# Substitutions in a minibinder against a Hyphomicrobiales host attachment protein

The target is a host attachment protein from Hyphomicrobiales.

Target sequence: MQEDIMRRETTWVVVADGARARILEALGVGAGLRQIENGTMAGSRDLASEIGSDRPGRSYESVGGQHHAVEPHTPVRESLERAFIEAVIDRLVEAKKAGQFDRLVFVAAPHALGAFRALAPEALQQKVVGTLDKDLTREPNEAIAEAVRAFAPV

Starting minibinder: MSKEEVLKLLRKVLEIAAKSEEFRKNPYLFRGIVKAFLREARKRGADEDELGAALFDAFLILKKNGFDEEELKKLLEKVAKEILEE

Predicted complex (target, then binder):
């Protein structure tokens, strides 16, 4: 039968962490998820390792007594994780402008979800119908579908 | 980190990333890197002239590494618009 007589809203499920993301489409209740074409995005973990390790010598022992170990909080790694989430956001903004989805579920490790909330434009955030703060980037589609069933027709 | 250190690190990140096949195949990563570092520098006090100079440096680094000039101009215009509108 002809499906184009009745338009369905398209729901995308994005699963992400600070270094990788997968974009999937919900196929309808009971039908699960399918990764979209070119739906895998990977950030450069080698860049983060090569640049962000600014840990000083080890000295663990100092003497003096006070150890203010200011652990070098490395802005490089945080900036690269934000850069990756910016890339995911830009891809989603362009897809929304092209009419490729109507609703979004965003599932991400806590730091990546926080970056999404801080960086995504309001127009994109208005399409979000659910979030989960879990890193499911390595899970099979069936496990992701189970996790998001409350928010998406899977 | 100071704004100057952030912008210096942006140049270093771009020099390394421009040689990566992964980065060259995904323009969203390049835009994300430039935007994230420019936002961080602005948060630390960089003004529009400093951000513009850093964006021009990013253009030169990527052009030197063989990225298409017309695509770079389009991406830089998008980044500049987004950063200035914030």
């Amino acid at each position: 039968m002809q499906e184009d007589i009745m338009r369905r809203e398209t729901t995308w499920v994005v699963v992400a962490d600070g270094a990788r993301a997968r974009i999937l489409e919900a196929l309808g209740v009971g039908a699960g998820l399918r990764q979209i074409e070119n739906g895998t995005m990977a950030g450069s973990r080698d860049l983060a390792s090569e640049i962000g390790s600014d840990r000083p010598g080890r000295s663990y022992e100092s003497v003096g007594g006070q150890h203010h170990a200011v652990e070098p909080h490395t802005p490089v790694r945080e900036s690269l994780e934000r850069a990756f989430i910016e890339a995911v956001i830009d891809r989603l903004v362009e897809a929304k402008k092209a009419g490729q989805f109507d609703r979004l579920v965003f599932v991400a490790a806590p730091h990546a979800l926080g970056a999404f909330r801080a960086l995504a434009p309001e127009a994109l955030q208005q399409k979000v119908v659910g979030t989960l703060d879990k890193d499911l980037t390595r899970e099979p589609n069936e496990a992701i579908a189970e996790a998001v069933r409350a928010f998406a027709p899977v | 980190m100071s704004k100057e250190e952030v912008l210096k690190l942006l140049r270093k990140v771009l020099e390394i990333a421009a040689k990566s096949e992964e980065f060259r195949k995904n323009p969203y990563l390049f835009r994300g890197i430039v935007k994230a570092f420019l936002r961080e520098a602005r948060k630390r006090g960089a003004d529009e002239d400093e951000l513009g100079a850093a964006l021009f440096d990013a253009f030169l680094i990527l052009k030197k590494n063989g990225f298409d000039e017309e695509e770079l101009k389009k991406l830089l215009e998008k980044v500049a618009k987004e950063i200035l509108e914030e």

All structures and outcomes here are model predictions, and none has been tested at the bench.

## 1. Arginine 31 to lysine

The starting design is our first template. Its Arg31 lies against the target's Asp90 and forms salt bridges with both Asp90 and Glu94. Changing it to lysine makes for a worse predicted binder. Lysine keeps only the Asp90 bridge, probably because its single amino group cannot span the carboxylates as the broad guanidinium does.

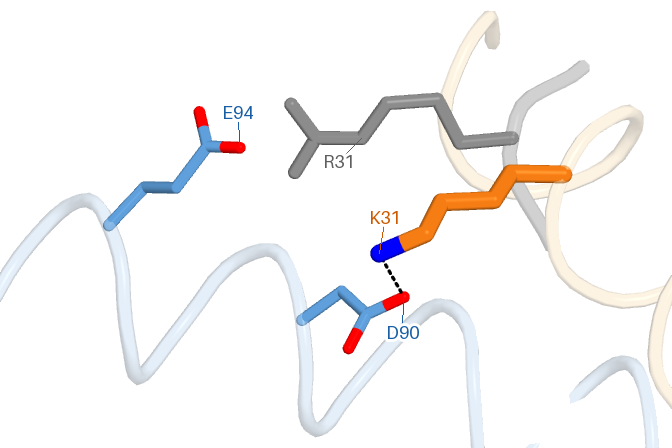
Arginine 31 to lysine near Asp90 and Glu94, with the old side chain gray, the new one orange and target residues blue. Only one of the repeated predictions is pictured each time, with dashes for its possible hydrogen bonds; some don't hold up in repeat predictions, and the text doesn't count them.

## 2. Glutamate 22 to aspartate

The binder's Glu22 only grazes the target's Ala42. In our computational screen, shortening it to aspartate leaves binding about the same. Asp22 brushes Ala42 and Gly43, so neither acid seems to contribute much.

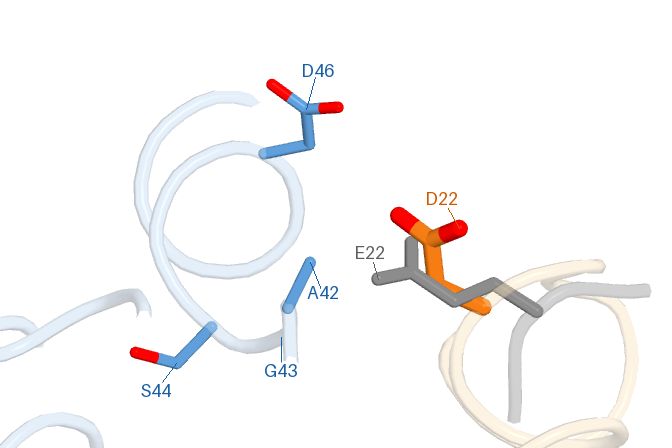
Glutamate 22 to aspartate, beside the target's Ala42, Gly43 and Ser44.

## 3. Phenylalanine 23 to tyrosine

The binder's Phe23 has no persistent contact with the target. It would seem that tyrosine here leaves predicted affinity higher, and this mutant becomes the template. Tyr23 settles against the target's Gly43, Ser44 and Leu47 and hydrogen-bonds to the Ser44 backbone. The added hydroxyl plausibly anchors the ring on this loop.

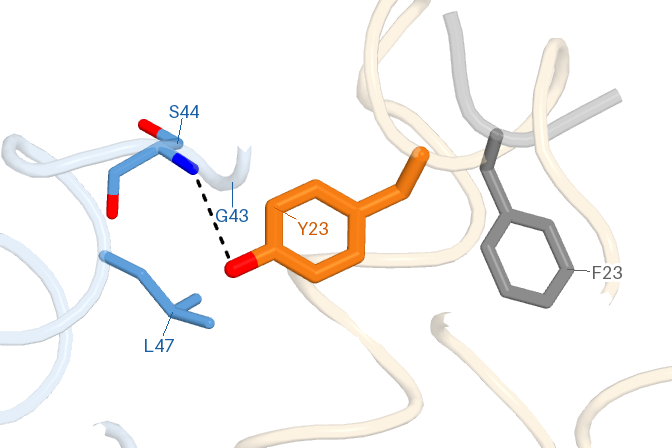
Phenylalanine 23 to tyrosine, with the target's Gly43, Ser44 and Leu47.

## 4. Valine 13 to methionine

Val13, on the binder's first helix, nestles against the target's Ile51 and Leu80. Methionine makes for a far worse binder in the model. It touches Ile51 and Leu47 but loses Leu80, and the binder's Arg31 no longer rests against Asp90. A long side chain probably fits this hydrophobic patch less well than a compact one.

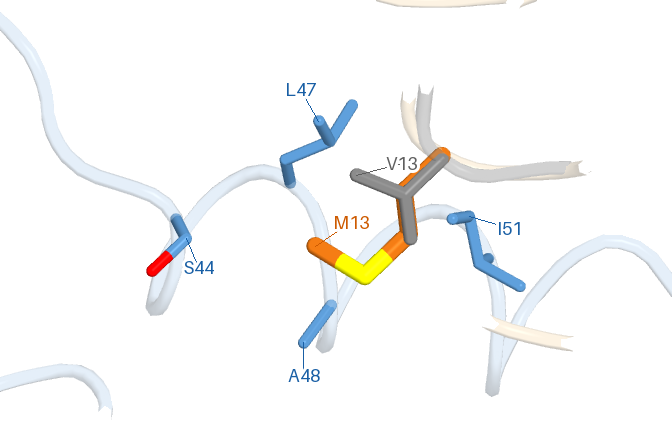
Valine 13 to methionine near the target's Leu47 and Ile51, with the old binder overlaid on the new pose.

## 5. Tyrosine 28 to phenylalanine

The binder's Tyr28 lies across the target's Ala87, Asp90, Arg91 and Glu94, hydrogen-bonding to the last. Phenylalanine is predicted to leave binding essentially unchanged. The ring covers the same residues without the hydrogen bond, so the hydroxyl appears dispensable.

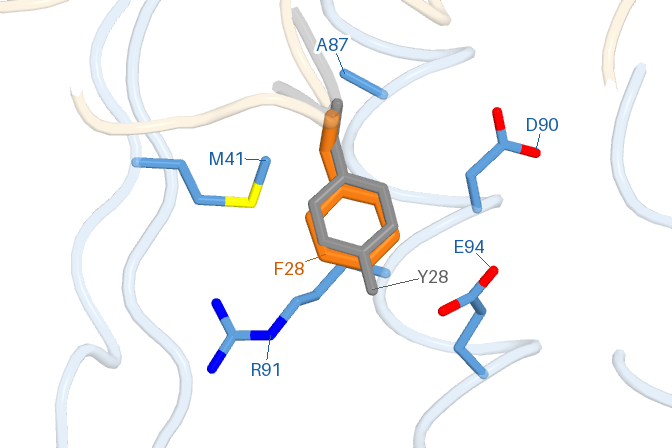
Tyrosine 28 to phenylalanine, with the target's Ala87, Asp90, Arg91 and Glu94.

## 6. Alanine 36 to isoleucine

In the template, Ala36 touches just the target's Ala83. With isoleucine, computed affinity comes out higher, and we carry the substitution forward. Ile36 keeps Ala83 and reaches Arg82, Glu86 and Leu119. It likely fills space that alanine leaves empty, enough to outweigh the binder's Glu82 now sitting near the like-charged Glu86.

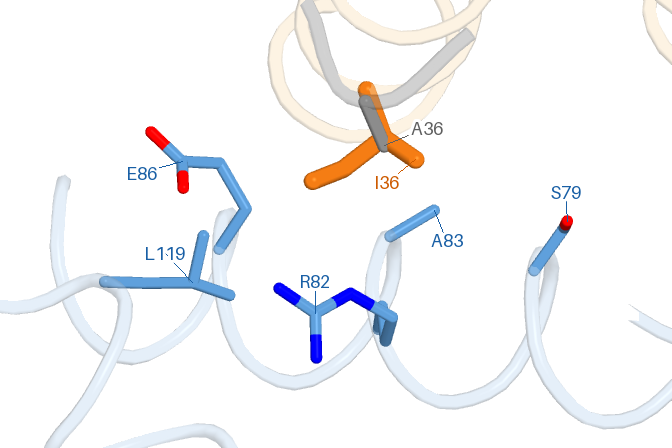
Alanine 36 to isoleucine, among the target's Arg82, Ala83, Glu86 and Leu119.

## 7. Phenylalanine 37 to methionine

The binder's Phe37 rests on the target's Ser79. Methionine makes for a much poorer predicted binder. Met37 finds no lasting contact, and neighboring Ile36 loses the target's Leu119. The rigid ring may support this stretch of interface in a way a flexible chain cannot.

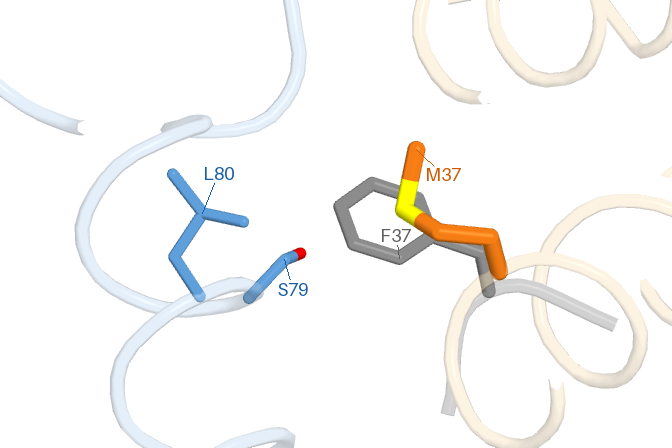
Phenylalanine 37 to methionine, near the target's Ser79 and Leu80.

## 8. Glutamate 22 to arginine

The binder's Glu22 skims the target's Ala42 and Gly43. Our screen predicts about the same binding with arginine, so glutamate stays. Arg22 lies against both residues and hydrogen-bonds to the Gly43 backbone, while the binder's Glu40 gains a salt bridge to the target's Arg82. The added contacts bring no evident benefit, and position 22 appears indifferent to charge.

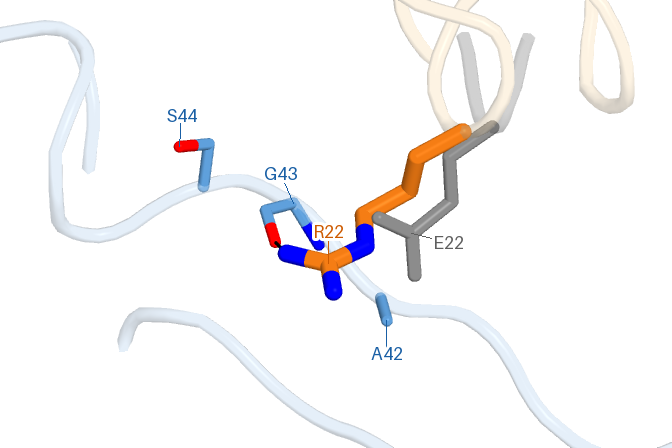
Glutamate 22 to arginine, beside the target's Ala42, Gly43 and Ser44.

## 9. Phenylalanine 37 to leucine

This mutant puts leucine in place of the binder's ring over the target's Ser79. Modelled affinity ends up far lower. Leu37 hardly reaches the serine. Taken with methionine, this suggests that hydrophobicity is not enough and that the ring's size and flat shape matter.

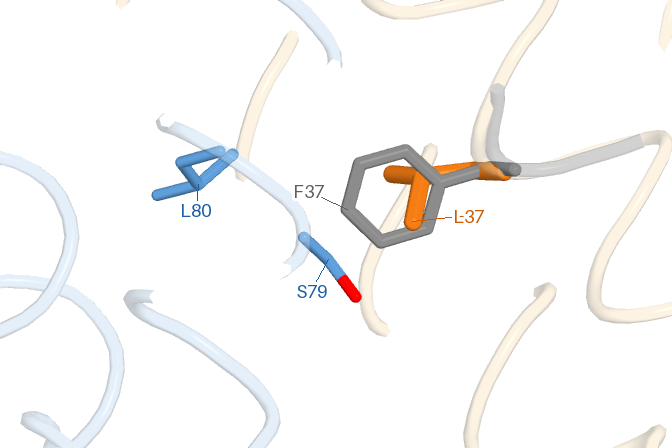
Phenylalanine 37 to leucine, near the target's Ser79 and Leu80.

## 10. Glutamate 40 to glutamine

The template's Glu40 has no stable partner on the target. Glutamine makes for an essentially unchanged binder in the prediction and is not kept. Gln40 hydrogen-bonds to the target's Ser79, but the binder's Lys12 loses a salt bridge to Asp54, so gain and loss may cancel.

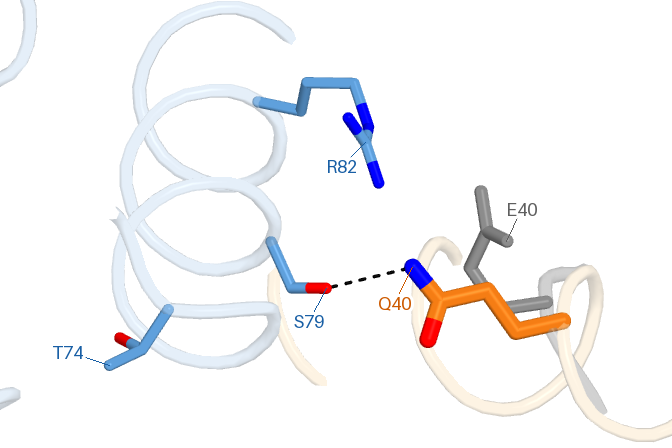
Glutamate 40 to glutamine, with the target's Thr74, Ser79 and Arg82.

## 11. Lysine 35 to arginine

The binder's Lys35 runs along the target's Glu86 and forms salt bridges with it and Asp90. Arginine is predicted to weaken binding sharply. The bridges survive, but close packing is lost between this residue and Glu86, between the binder's Arg31 and Asp90, and between Ile36 and Leu119. The bulkier head group may unsettle its neighbors, though the contacts hardly explain so large a drop.

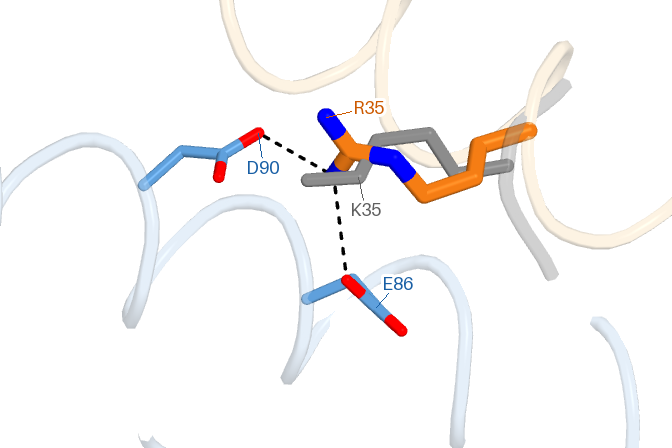
Lysine 35 to arginine, facing the target's Glu86 and Asp90.

## 12. Tyrosine 28 to valine

Here valine replaces the binder's ring that spans the target's Ala87, Asp90, Arg91 and Glu94. It would seem to leave predicted affinity much lower. Val28 makes only glancing contact with Ala87, and the binder's Tyr23 loses its hydrogen bond to Ser44. Since phenylalanine is tolerated, the broad aromatic surface is probably what counts.

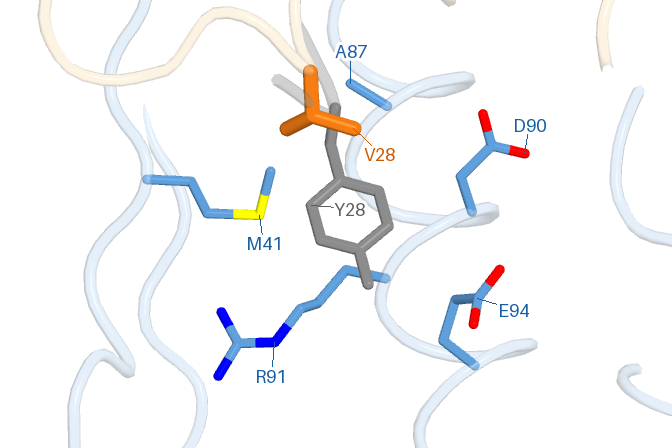
Tyrosine 28 to valine, with the target's Ala87, Asp90, Arg91 and Glu94.

## 13. Glutamate 40 to aspartate

The binder's Glu40, still without a steady partner, is shortened to aspartate. This makes for a better predicted binder, which becomes the template. Asp40 forms a salt bridge with the target's Arg82. Glutamate makes that bridge in mutant 8 without an overall gain, so the advantage may lie in the shorter, less mobile chain holding its charge in place.

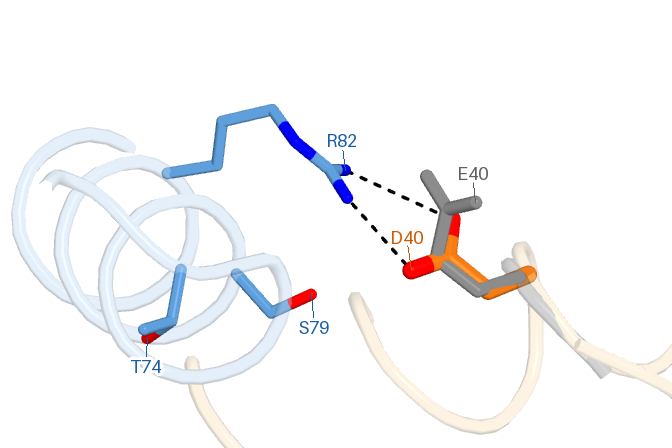
Glutamate 40 to aspartate, with the target's Thr74, Ser79 and Arg82.

## 14. Isoleucine 16 to lysine

The binder's Ile16 sits against the target's Leu47, Glu50 and Ile51. In the computed screen, lysine leaves binding roughly unchanged and is not adopted. It touches the same residues, presumably through its methylenes, although the binder's Lys12 loses its hydrogen bond to the Ile51 backbone.

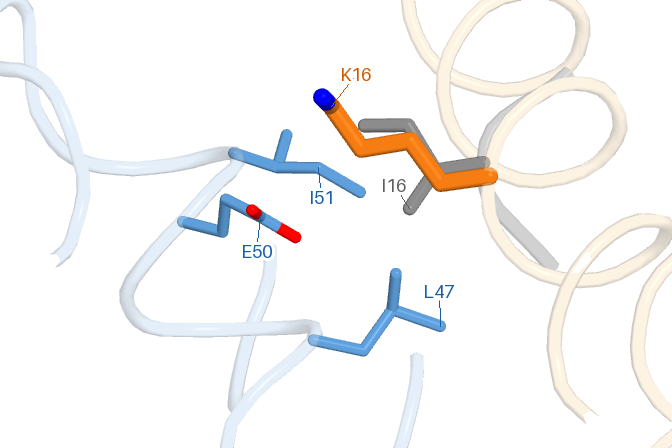
Isoleucine 16 to lysine, against the target's Leu47, Glu50 and Ile51.

## 15. Isoleucine 36 to tryptophan

The binder's Ile36 contacts the target's Arg82, Ala83, Glu86 and Leu119. Tryptophan leaves expected affinity lower. The indole trades Glu86 for Ser79, and the binder's Asp40 loses its bridge to Arg82. The site appears to suit something larger than alanine but smaller than tryptophan.

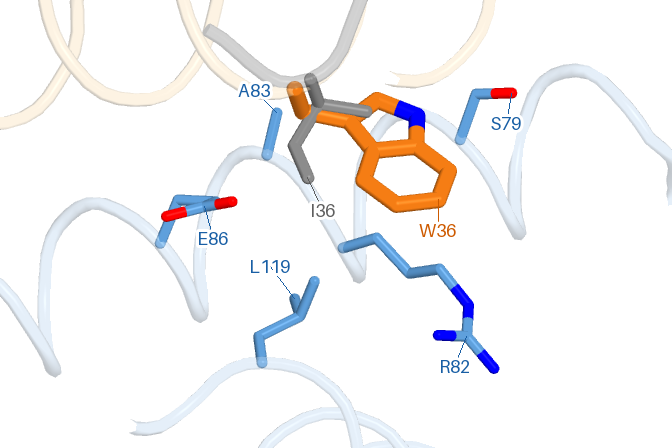
Isoleucine 36 to tryptophan, among the target's Ser79, Arg82, Ala83, Glu86 and Leu119.

## 16. Lysine 12 to leucine

The binder's Lys12 leans on the target's Ile51 and hydrogen-bonds to its backbone. Leucine makes for a binder predicted to be about as good, so the template stands. Leu12 keeps the packing without the hydrogen bond, which suggests that bond adds little.

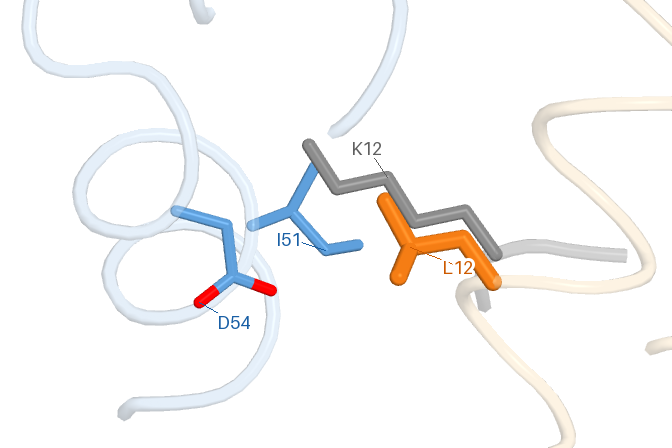
Lysine 12 to leucine, near the target's Ile51 and Asp54.

## What this target wants from a binder

The best design combines phenylalanine 23 to tyrosine, alanine 36 to isoleucine and glutamate 40 to aspartate. It is predicted to bind far better than the start, with a confidently modelled interface.

Final minibinder: MSKEEVLKLLRKVLEIAAKSEEYRKNPYLFRGIVKIFLRDARKRGADEDELGAALFDAFLILKKNGFDEEELKKLLEKVAKEILEE

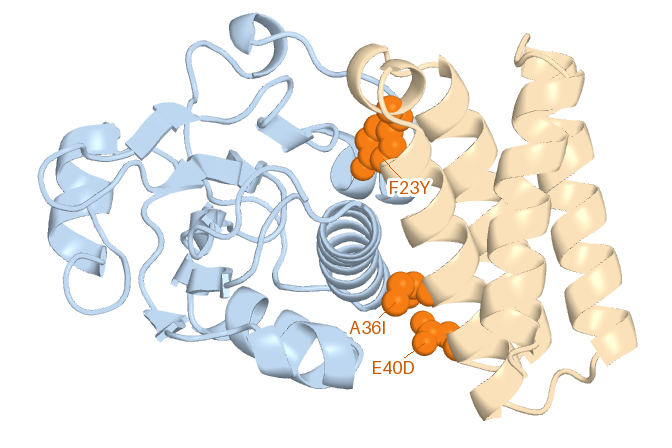
The final complex, with the target pale blue, the binder pale orange and the substituted side chains as orange spheres.

The predictions favor a binder whose third helix carries much of the interface: an aromatic ring at 28 across the target's Ala87 to Glu94, phenylalanine at 37 over Ser79, and a medium-sized hydrophobe at 36 reaching Leu119. Its charges should complement the target's, with Arg31 and Lys35 facing the acidic Glu86, Asp90 and Glu94, and a short acid at 40 facing Arg82. Elsewhere they favor compact valine at 13 against Ile51 and Leu80, and tyrosine at 23 against the Gly43 and Ser44 loop, although its hydrogen bond is not evident in the final model.

Binder positions 12, 16 and 22 tolerate the substitutions tried. The predictions argue against giving up the ring at 28 or 37, lengthening 13, overfilling 36, or exchanging lysine and arginine at 31 or 35, where keeping the charge is not enough.